# Nanobody substitutions against a Synergistota acylphosphatase

The target is an acylphosphatase from Synergistota.

Target sequence: MTLIRKRFLVMGTVQGVGFRHFAARMAMKFGVTGWVRNLPDGAVEVHAQGEREAMDKMEQWLRKGPSSATVTRLVVLETPLKDGESSFAIRHH

Starting nanobody, numbered sequentially along the chain: QVQLQESGGGLVQAGGSLRLSCAVSGITVSGANLYWYRQAPGKQRELVAIILTRGTTFYADSAKGRFTISRDNTKNTVYLQMDNLKPEDTAVYYCNALKGIKDYWGQGTQVTVSS

Here is the predicted structure of the unmutated complex.
């Protein structure tokens, strides 16, 4: 089992449109752990960890978002693995 | 017209420092997400650093701890302070602004780090 972890910054009209709830639902569907939050400047930040195939699916979804959102840019950053992570959470800070 | 003009590149020895500047006209830097990218010969353009509208910053792993993005809203200018430079930092560095759906790029400035 080879896990990878990425940090995503989702730009666009992405807050106030259900993005965080849809992201959590998709993460659970794909088997991805981590968390999502709104940033004060209007972006959505996603930390995601999983196997490469699952992470590819999560990244593809994040580039589009739910139909209510408009994603104008997705920034992808590598990040160290986090031991013991077993869920995907919505954070408020 | 929107223009982004990078400056401050050049030749520097490994371990040295450079400060890149990106003078912006036609939009305000306070209302845009601002990025530095770089491209080495034969490689794809890669993200280096981000500063968002409220000042939150993010860095690529290769830059973290060595590079600092900042902006001066009064001069409408974005900076990249590069410390402890390495030969692998050799690249053309590009300033980039995203405002709404509009994507603006500078023409780049060459940074060359000699061993």
């Amino acid at each position: 089992m080879t896990l990878i972890r990425k940090r995503f910054l989702v730009m666009g009209t992405v807050q106030g449109v259900g993005f965080r709830h849809f992201a959590a639902r998709m993460a659970m569907k794909f088997g991805v752990t981590g968390w999502v939050r709104n940033l004060p400047d209007g972006a959505v930040e996603v930390h995601a960890q999983g196997e490469r195939e699952a992470m590819d699916k999560m990244e593809q979804w994040l580039r589009k978002g739910p139909s209510s959102a408009t994603v104008t840019r997705l920034v992808v950053l590598e990040t160290p693995l986090k031991d013991g992570e077993s869920s995907f959470a919505i954070r408020h800070h | 017209q929107v223009q982004l003009q990078e400056s401050g590149g050049g030749l520097v020895q490994a371990g040295g420092s450079l400060r890149l500047s990106c003078a912006v006209s036609g939009i305000t830097v306070s209302g845009a997400n601002l990025y530095w990218y770089r491209q080495a010969p034969g490689k794809q353009r890669e993200l280096v650093a981000i500063i968002l509208t409220r000042g939150t910053t993010f860095y690529a792993d290769s830059a973290k701890g060595r590079f600092t993005i900042s902006r001066d809203n009064t001069k409408n200018t974005v900076y990249l302070q590069m410390d402890n430079l390495k030969p692998e930092d050799t690249a053309v560095y590009y300033c980039n602004a995203l405002k709404g759906i509009k994507d603006y790029w500078g023409q780049g400035t060459q940074v060359t780090v000699s061993s």

All structures and effects on binding described here are computed, and none has been tested experimentally.

## Round 1: Leu98Phe

Leu98, in the nanobody's CDR3, packs against target Arg73. The predicted effect of Leu98Phe on binding is strongly detrimental. The variant has no reliable pose, so its contacts are unknown, though a rigid ring may fit poorly beside the arginine. The starting design remains the incumbent, the best design so far.

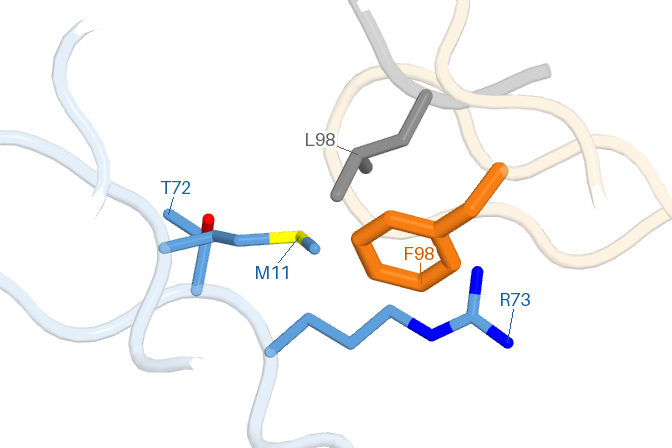
Leu98Phe near target Met11, Thr72 and Arg73, with the old side chain gray, the new one orange and target residues blue. Only one of the repeated predictions is pictured each time, with dashes for its possible hydrogen bonds; the text goes by what most predictions agree on, which may be fewer bonds.

## Round 2: Thr53Ser/Leu98Phe

Leu98Phe returns, paired with a substitution at CDR2 Thr53, which grazes target Asp41. The pair is expected to weaken binding and is dropped.

Ser53 still grazes Asp41, and Phe98 lies against target Thr72 and Arg73. Nanobody Tyr35 replaces Leu52 against target Met11, while nanobody Phe58 reaches target Glu45. The ring can evidently be accommodated, but the contacts do not explain why Ser53 softens the previous loss.

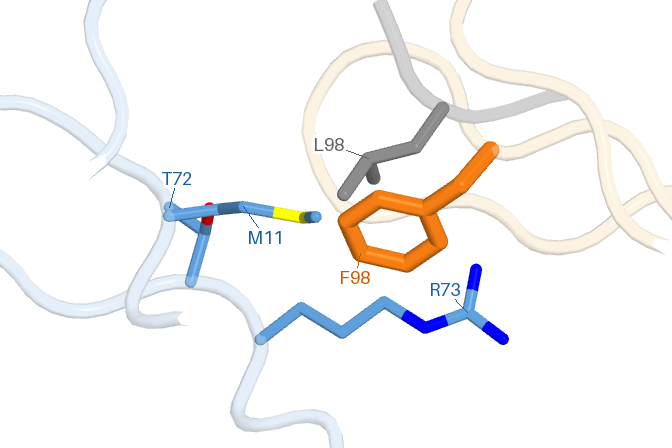
Leu98Phe with target Met11, Thr72 and Arg73.

## Round 3: Thr53Pro

The same threonine, at the fringe of target Asp41, now becomes proline. Modeling Thr53Pro suggests much poorer binding, and the incumbent stands. No dependable pose emerges. Proline removes a backbone NH and restricts the chain's geometry, which may distort the CDR2 turn.

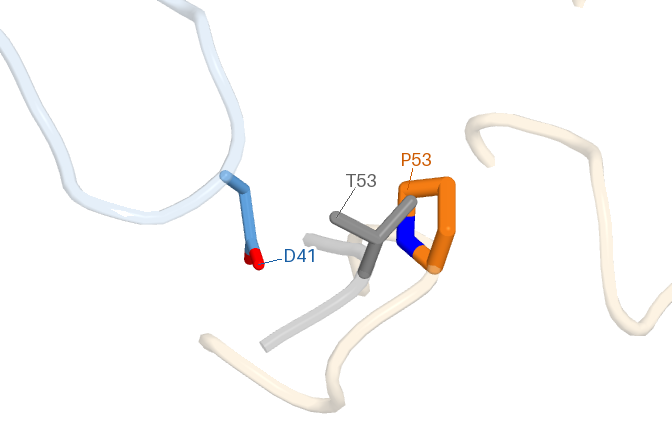
Thr53Pro beside target Asp41.

## Round 4: Thr28Ser/Arg54Ser

Thr28 in CDR1 has no consistent target contact, whereas Arg54 in CDR2 rests on target Pro40 and Asp41. Introduced into the incumbent, Thr28Ser/Arg54Ser produces a predicted loss in binding and is discarded.

Ser28 stays off the interface. Ser54 hydrogen-bonds to Asp41, but the packing on Pro40 disappears, as do nanobody Thr56's hydrogen bond to Asp41 and Leu52's contact with target Met11. Losing a long, positive side chain beside an acidic loop is a plausible cause, although the pair is not separated.

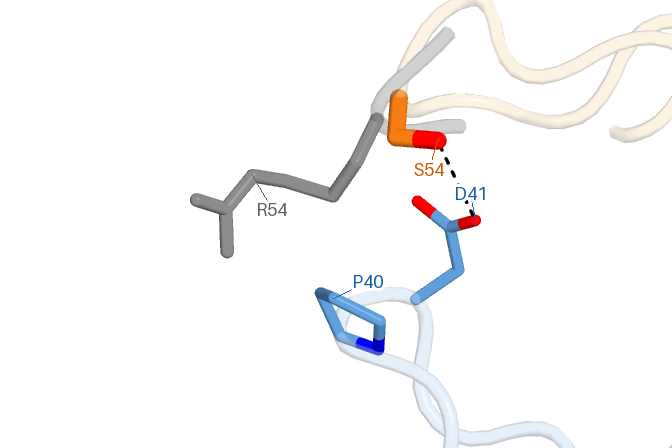
Arg54Ser with target Pro40 and Asp41.

## Round 5: Tyr59Val

Tyr59 in CDR2 only brushes target Leu77. Applied to the incumbent, Tyr59Val disfavors binding in the model and is not kept. Val59 makes no lasting target contact. So small a change at the interface hardly explains the loss, and the tyrosine may also support the nanobody's own structure.

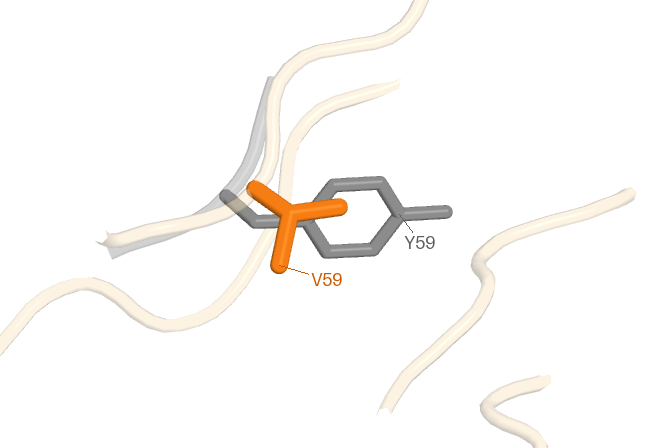
Tyr59Val, with no target residue close enough to draw.

## Round 6: Arg54Glu/Phe58Leu

Arg54 covers target Pro40 and Asp41, and Phe58, also in CDR2, sits on target Arg7, Leu9 and Leu39. Arg54Glu/Phe58Leu is predicted to impair binding severely, so the incumbent is unchanged.

The complex cannot be modeled with confidence. Glutamate would bring negative charge next to Asp41, and leucine would cover less of a largely hydrophobic patch. Either could be responsible.

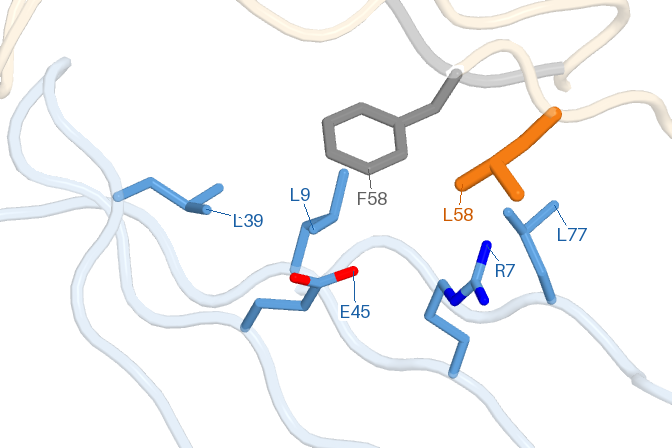
Phe58Leu with target Arg7, Leu9, Leu39, Glu45 and Leu77.

## Round 7: Asn33Phe/Thr56Ser

Asn33 in CDR1 makes marginal contact with target Met11, and Thr56 in CDR2 hydrogen-bonds to target Asp41. The computed effect of Asn33Phe/Thr56Ser on binding is favorable, and this variant becomes the incumbent.

Phe33 packs against target Met11, Asp41 and Ala43, while Ser56 only skims Asp41. Nanobody Tyr35 takes over from Leu52 at Met11, and the Thr53 backbone gains a hydrogen bond to Asp41. A ring plausibly covers the methionine and alanine better than a small amide does, but the gain belongs to the pair.

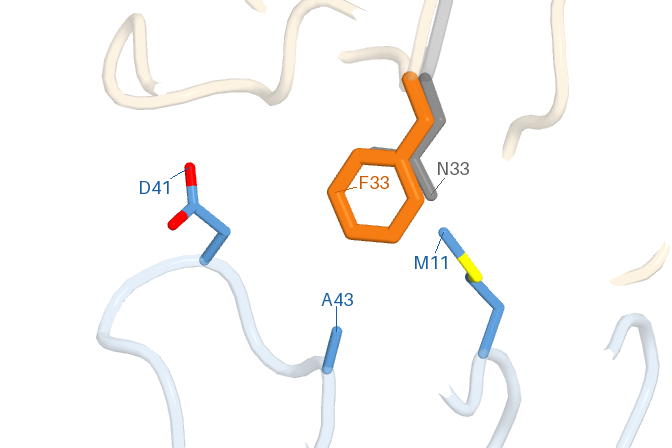
Asn33Phe with target Met11, Asp41 and Ala43.

## Round 8: Arg54Gly/Phe58Tyr

In the incumbent, Arg54 lies on target Pro40 and Asp41 and bonds to the latter through its backbone. Phe58 contacts target Arg7 and Leu9. Arg54Gly/Phe58Tyr is expected to weaken binding greatly and is rejected.

There is no trustworthy pose to inspect. Glycine gives up the side-chain packing and may loosen the loop, while tyrosine may push a hydroxyl into nonpolar surroundings.

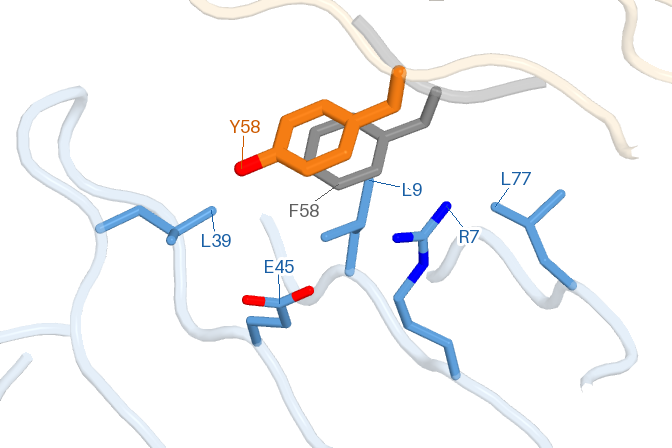
Phe58Tyr with target Arg7, Leu9, Leu39, Glu45 and Leu77.

## Round 9: Ile50Leu/Asp103Tyr

Ile50 in CDR2 packs against target Val75, and Asp103 in CDR3 forms a salt bridge with target Arg73. Modeling Ile50Leu/Asp103Tyr suggests far poorer binding, and neither substitution is retained.

The variant's placement is uncertain. Neutral tyrosine cannot preserve the salt bridge, which offers one explanation, but leucine's different branching could also spoil the fit on Val75.

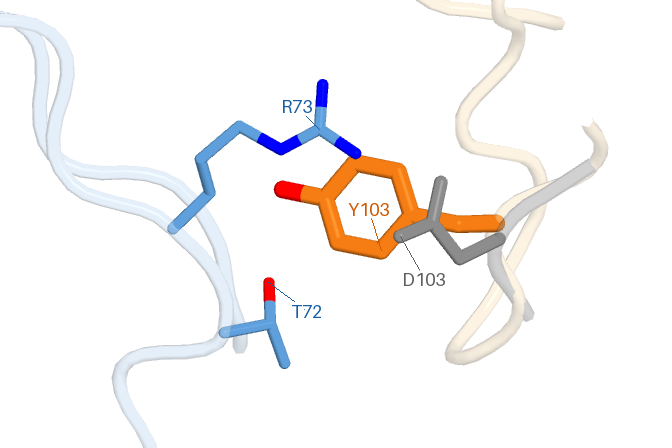
Asp103Tyr, laid onto the earlier design's pose, with target Thr72 and Arg73.

## Round 10: Thr57Ile

Thr57 in CDR2 makes no persistent contact with the target. Introduced into the incumbent, Thr57Ile produces a predicted gain in binding and is carried forward.

Ile57 also stays clear of the target, but its neighbor Phe58 regains contact with target Leu39. The benefit is probably indirect: isoleucine favors an extended backbone and may steady the segment that presents the ring.

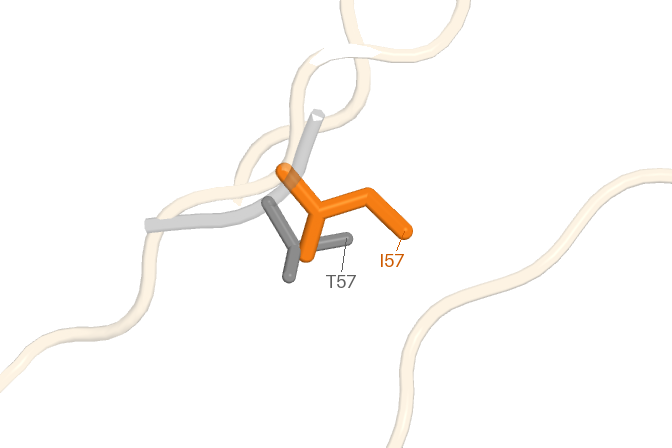
Thr57Ile, with no target residue near enough to show.

## Round 11: Ile50Tyr/Tyr59Trp

Ile50 rests on target Val75, and Tyr59 lightly touches target Leu77. Applied to the incumbent, Ile50Tyr/Tyr59Trp strongly disfavors binding in the model and is set aside. No convincing pose results. Both side chains grow, so crowding is a reasonable inference, though it cannot be assigned to either position.

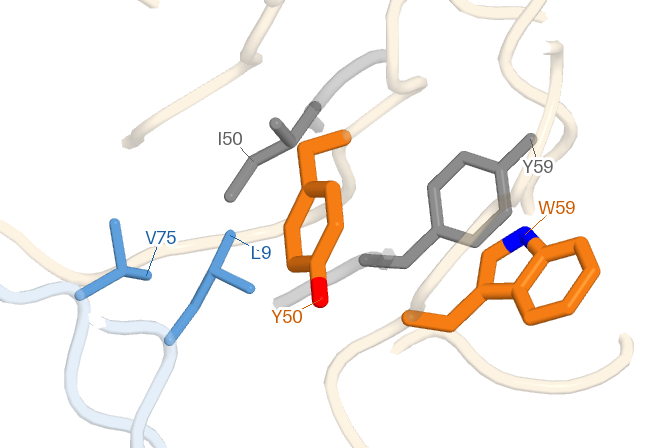
Ile50Tyr/Tyr59Trp with target Leu9 and Val75.

## Round 12: Gly55Val/Phe58Leu

Gly55 in CDR2 hydrogen-bonds through its backbone to target Asp41, and Phe58 spans target Arg7, Leu9 and Leu39. Gly55Val/Phe58Leu is predicted to impair binding sharply, leaving the incumbent in place.

The binding geometry is unresolved. Valine may be unable to adopt the turn conformation that glycine allows. Phe58Leu has now appeared in two heavily penalized pairs, which casts suspicion on it without isolating its effect.

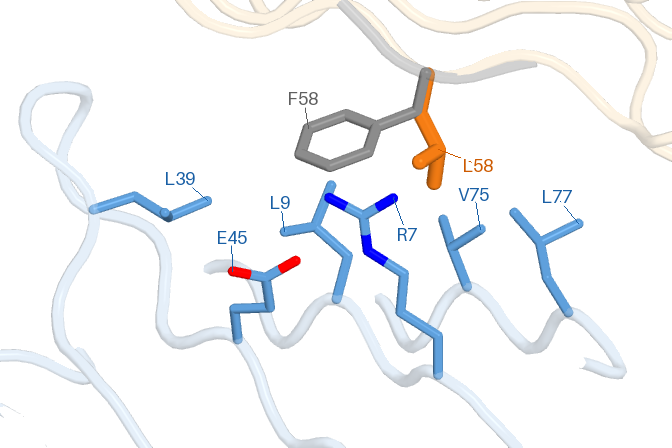
Phe58Leu with target Arg7, Leu9, Leu39, Glu45, Val75 and Leu77.

## Round 13: Leu98Gln

Leu98 offers target Arg73 only nonpolar packing. The predicted effect of Leu98Gln on binding is strongly favorable, making this variant the incumbent.

Gln98 keeps that packing and adds a hydrogen bond to target Thr72. Tyr37, in the nanobody framework, also gains a hydrogen bond to Arg73. This polar site seems to suit a flexible chain tipped with an amide, which can make a bond that neither leucine nor phenylalanine can.

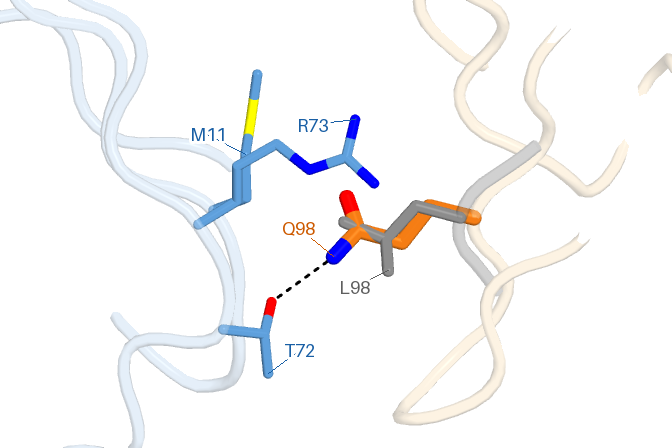
Leu98Gln with target Met11, Thr72 and Arg73.

## Round 14: Ile50Thr

Ile50, the nanobody's contact with target Val75, is now changed alone. Ile50Thr is expected to weaken binding and is not adopted. Thr50 loses Val75 and merely grazes target Leu9. Threonine is branched like isoleucine but shorter and more polar, so it probably leaves this hydrophobic spot underfilled.

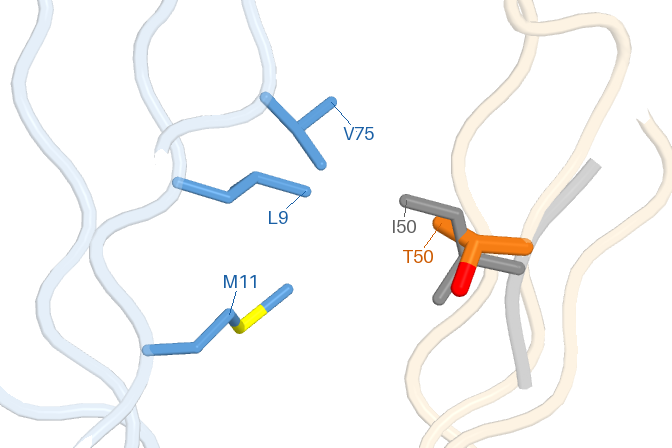
Ile50Thr with target Leu9, Met11 and Val75.

## Round 15: Thr28Leu

Thr28 in CDR1 still has no regular partner on the target. Modeling Thr28Leu suggests essentially unchanged binding, and the incumbent keeps its threonine. Leu28 finds no partner either, so its added hydrophobic surface presumably has nothing on the target to cover.

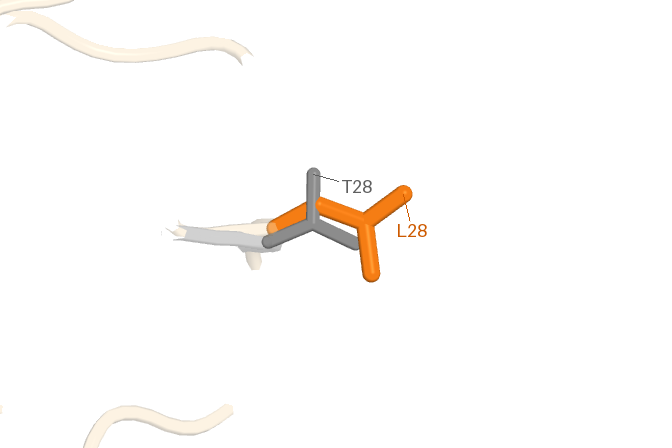
Thr28Leu, with no target residue within drawing range.

## Round 16: Phe33Ile

In the incumbent, Phe33 lies against target Met11 and Asp41. Introduced here, Phe33Ile produces a predicted loss in binding, so phenylalanine stays.

Ile33 holds Met11 but no longer reaches Asp41, and nanobody Leu52 replaces Tyr35 against Met11. Hydrophobicity alone appears insufficient, and the ring's breadth probably matters.

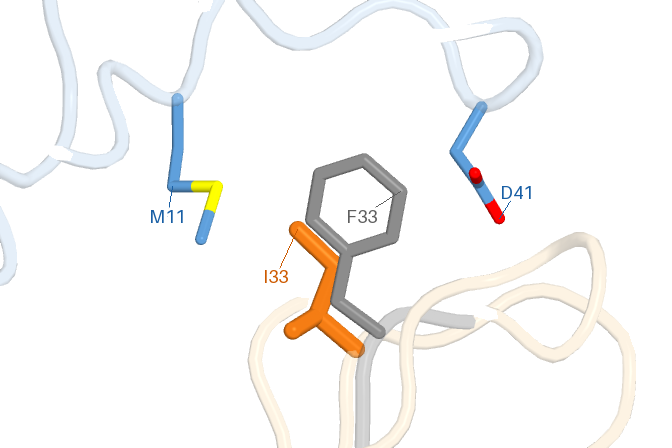
Phe33Ile with target Met11 and Asp41.

## The final design

The best design overall is the incumbent from round 13, carrying Asn33Phe/Thr56Ser/Thr57Ile/Leu98Gln. Its interface is modeled with confidence, and it is predicted to bind much better than the starting nanobody.

Final sequence: QVQLQESGGGLVQAGGSLRLSCAVSGITVSGAFLYWYRQAPGKQRELVAIILTRGSIFYADSAKGRFTISRDNTKNTVYLQMDNLKPEDTAVYYCNAQKGIKDYWGQGTQVTVSS

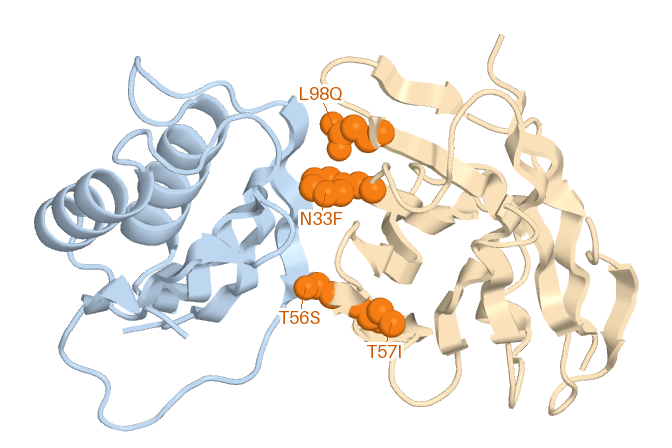
The final complex, with the target pale blue, the nanobody pale orange and the side chains that differ from the start as orange spheres.

## What this target wants from a binder

The predictions favor nonpolar cover for the target's exposed strands. Nanobody Phe33 and Tyr35 share target Met11, Ile50 meets Val75, and Phe58 spans Arg7, Leu9 and Leu39. Phenylalanine outperforms isoleucine at position 33, and isoleucine outperforms threonine at 50. Every variant replacing Phe58 fares much worse, though each carries a second substitution.

Around target Thr72 and Arg73, the models favor polar partners. Nanobody Gln98, the clearest single gain, bonds to Thr72, while Tyr37 and Asn96 hydrogen-bond to Arg73 and Asp103 supplies the opposite charge.

The target's Pro40–Asp41 loop appears to call for an intact CDR2 turn. In the final model, the backbone of nanobody residues 53 to 56 and the Ser56 side chain hydrogen-bond to Asp41, with Leu52 packing against it and Arg54 against both loop residues. Nearby, isoleucine is favored at 57 despite having no steady target contact.

The predictions argue against proline at nanobody position 53, valine at 59 and phenylalanine at 98. Evidence from pairs also discourages replacing Arg54, Gly55 or Asp103, or enlarging positions 50 and 59 together. One possible liability remains unexplored: framework Lys64 sits near the like charge of target Arg7.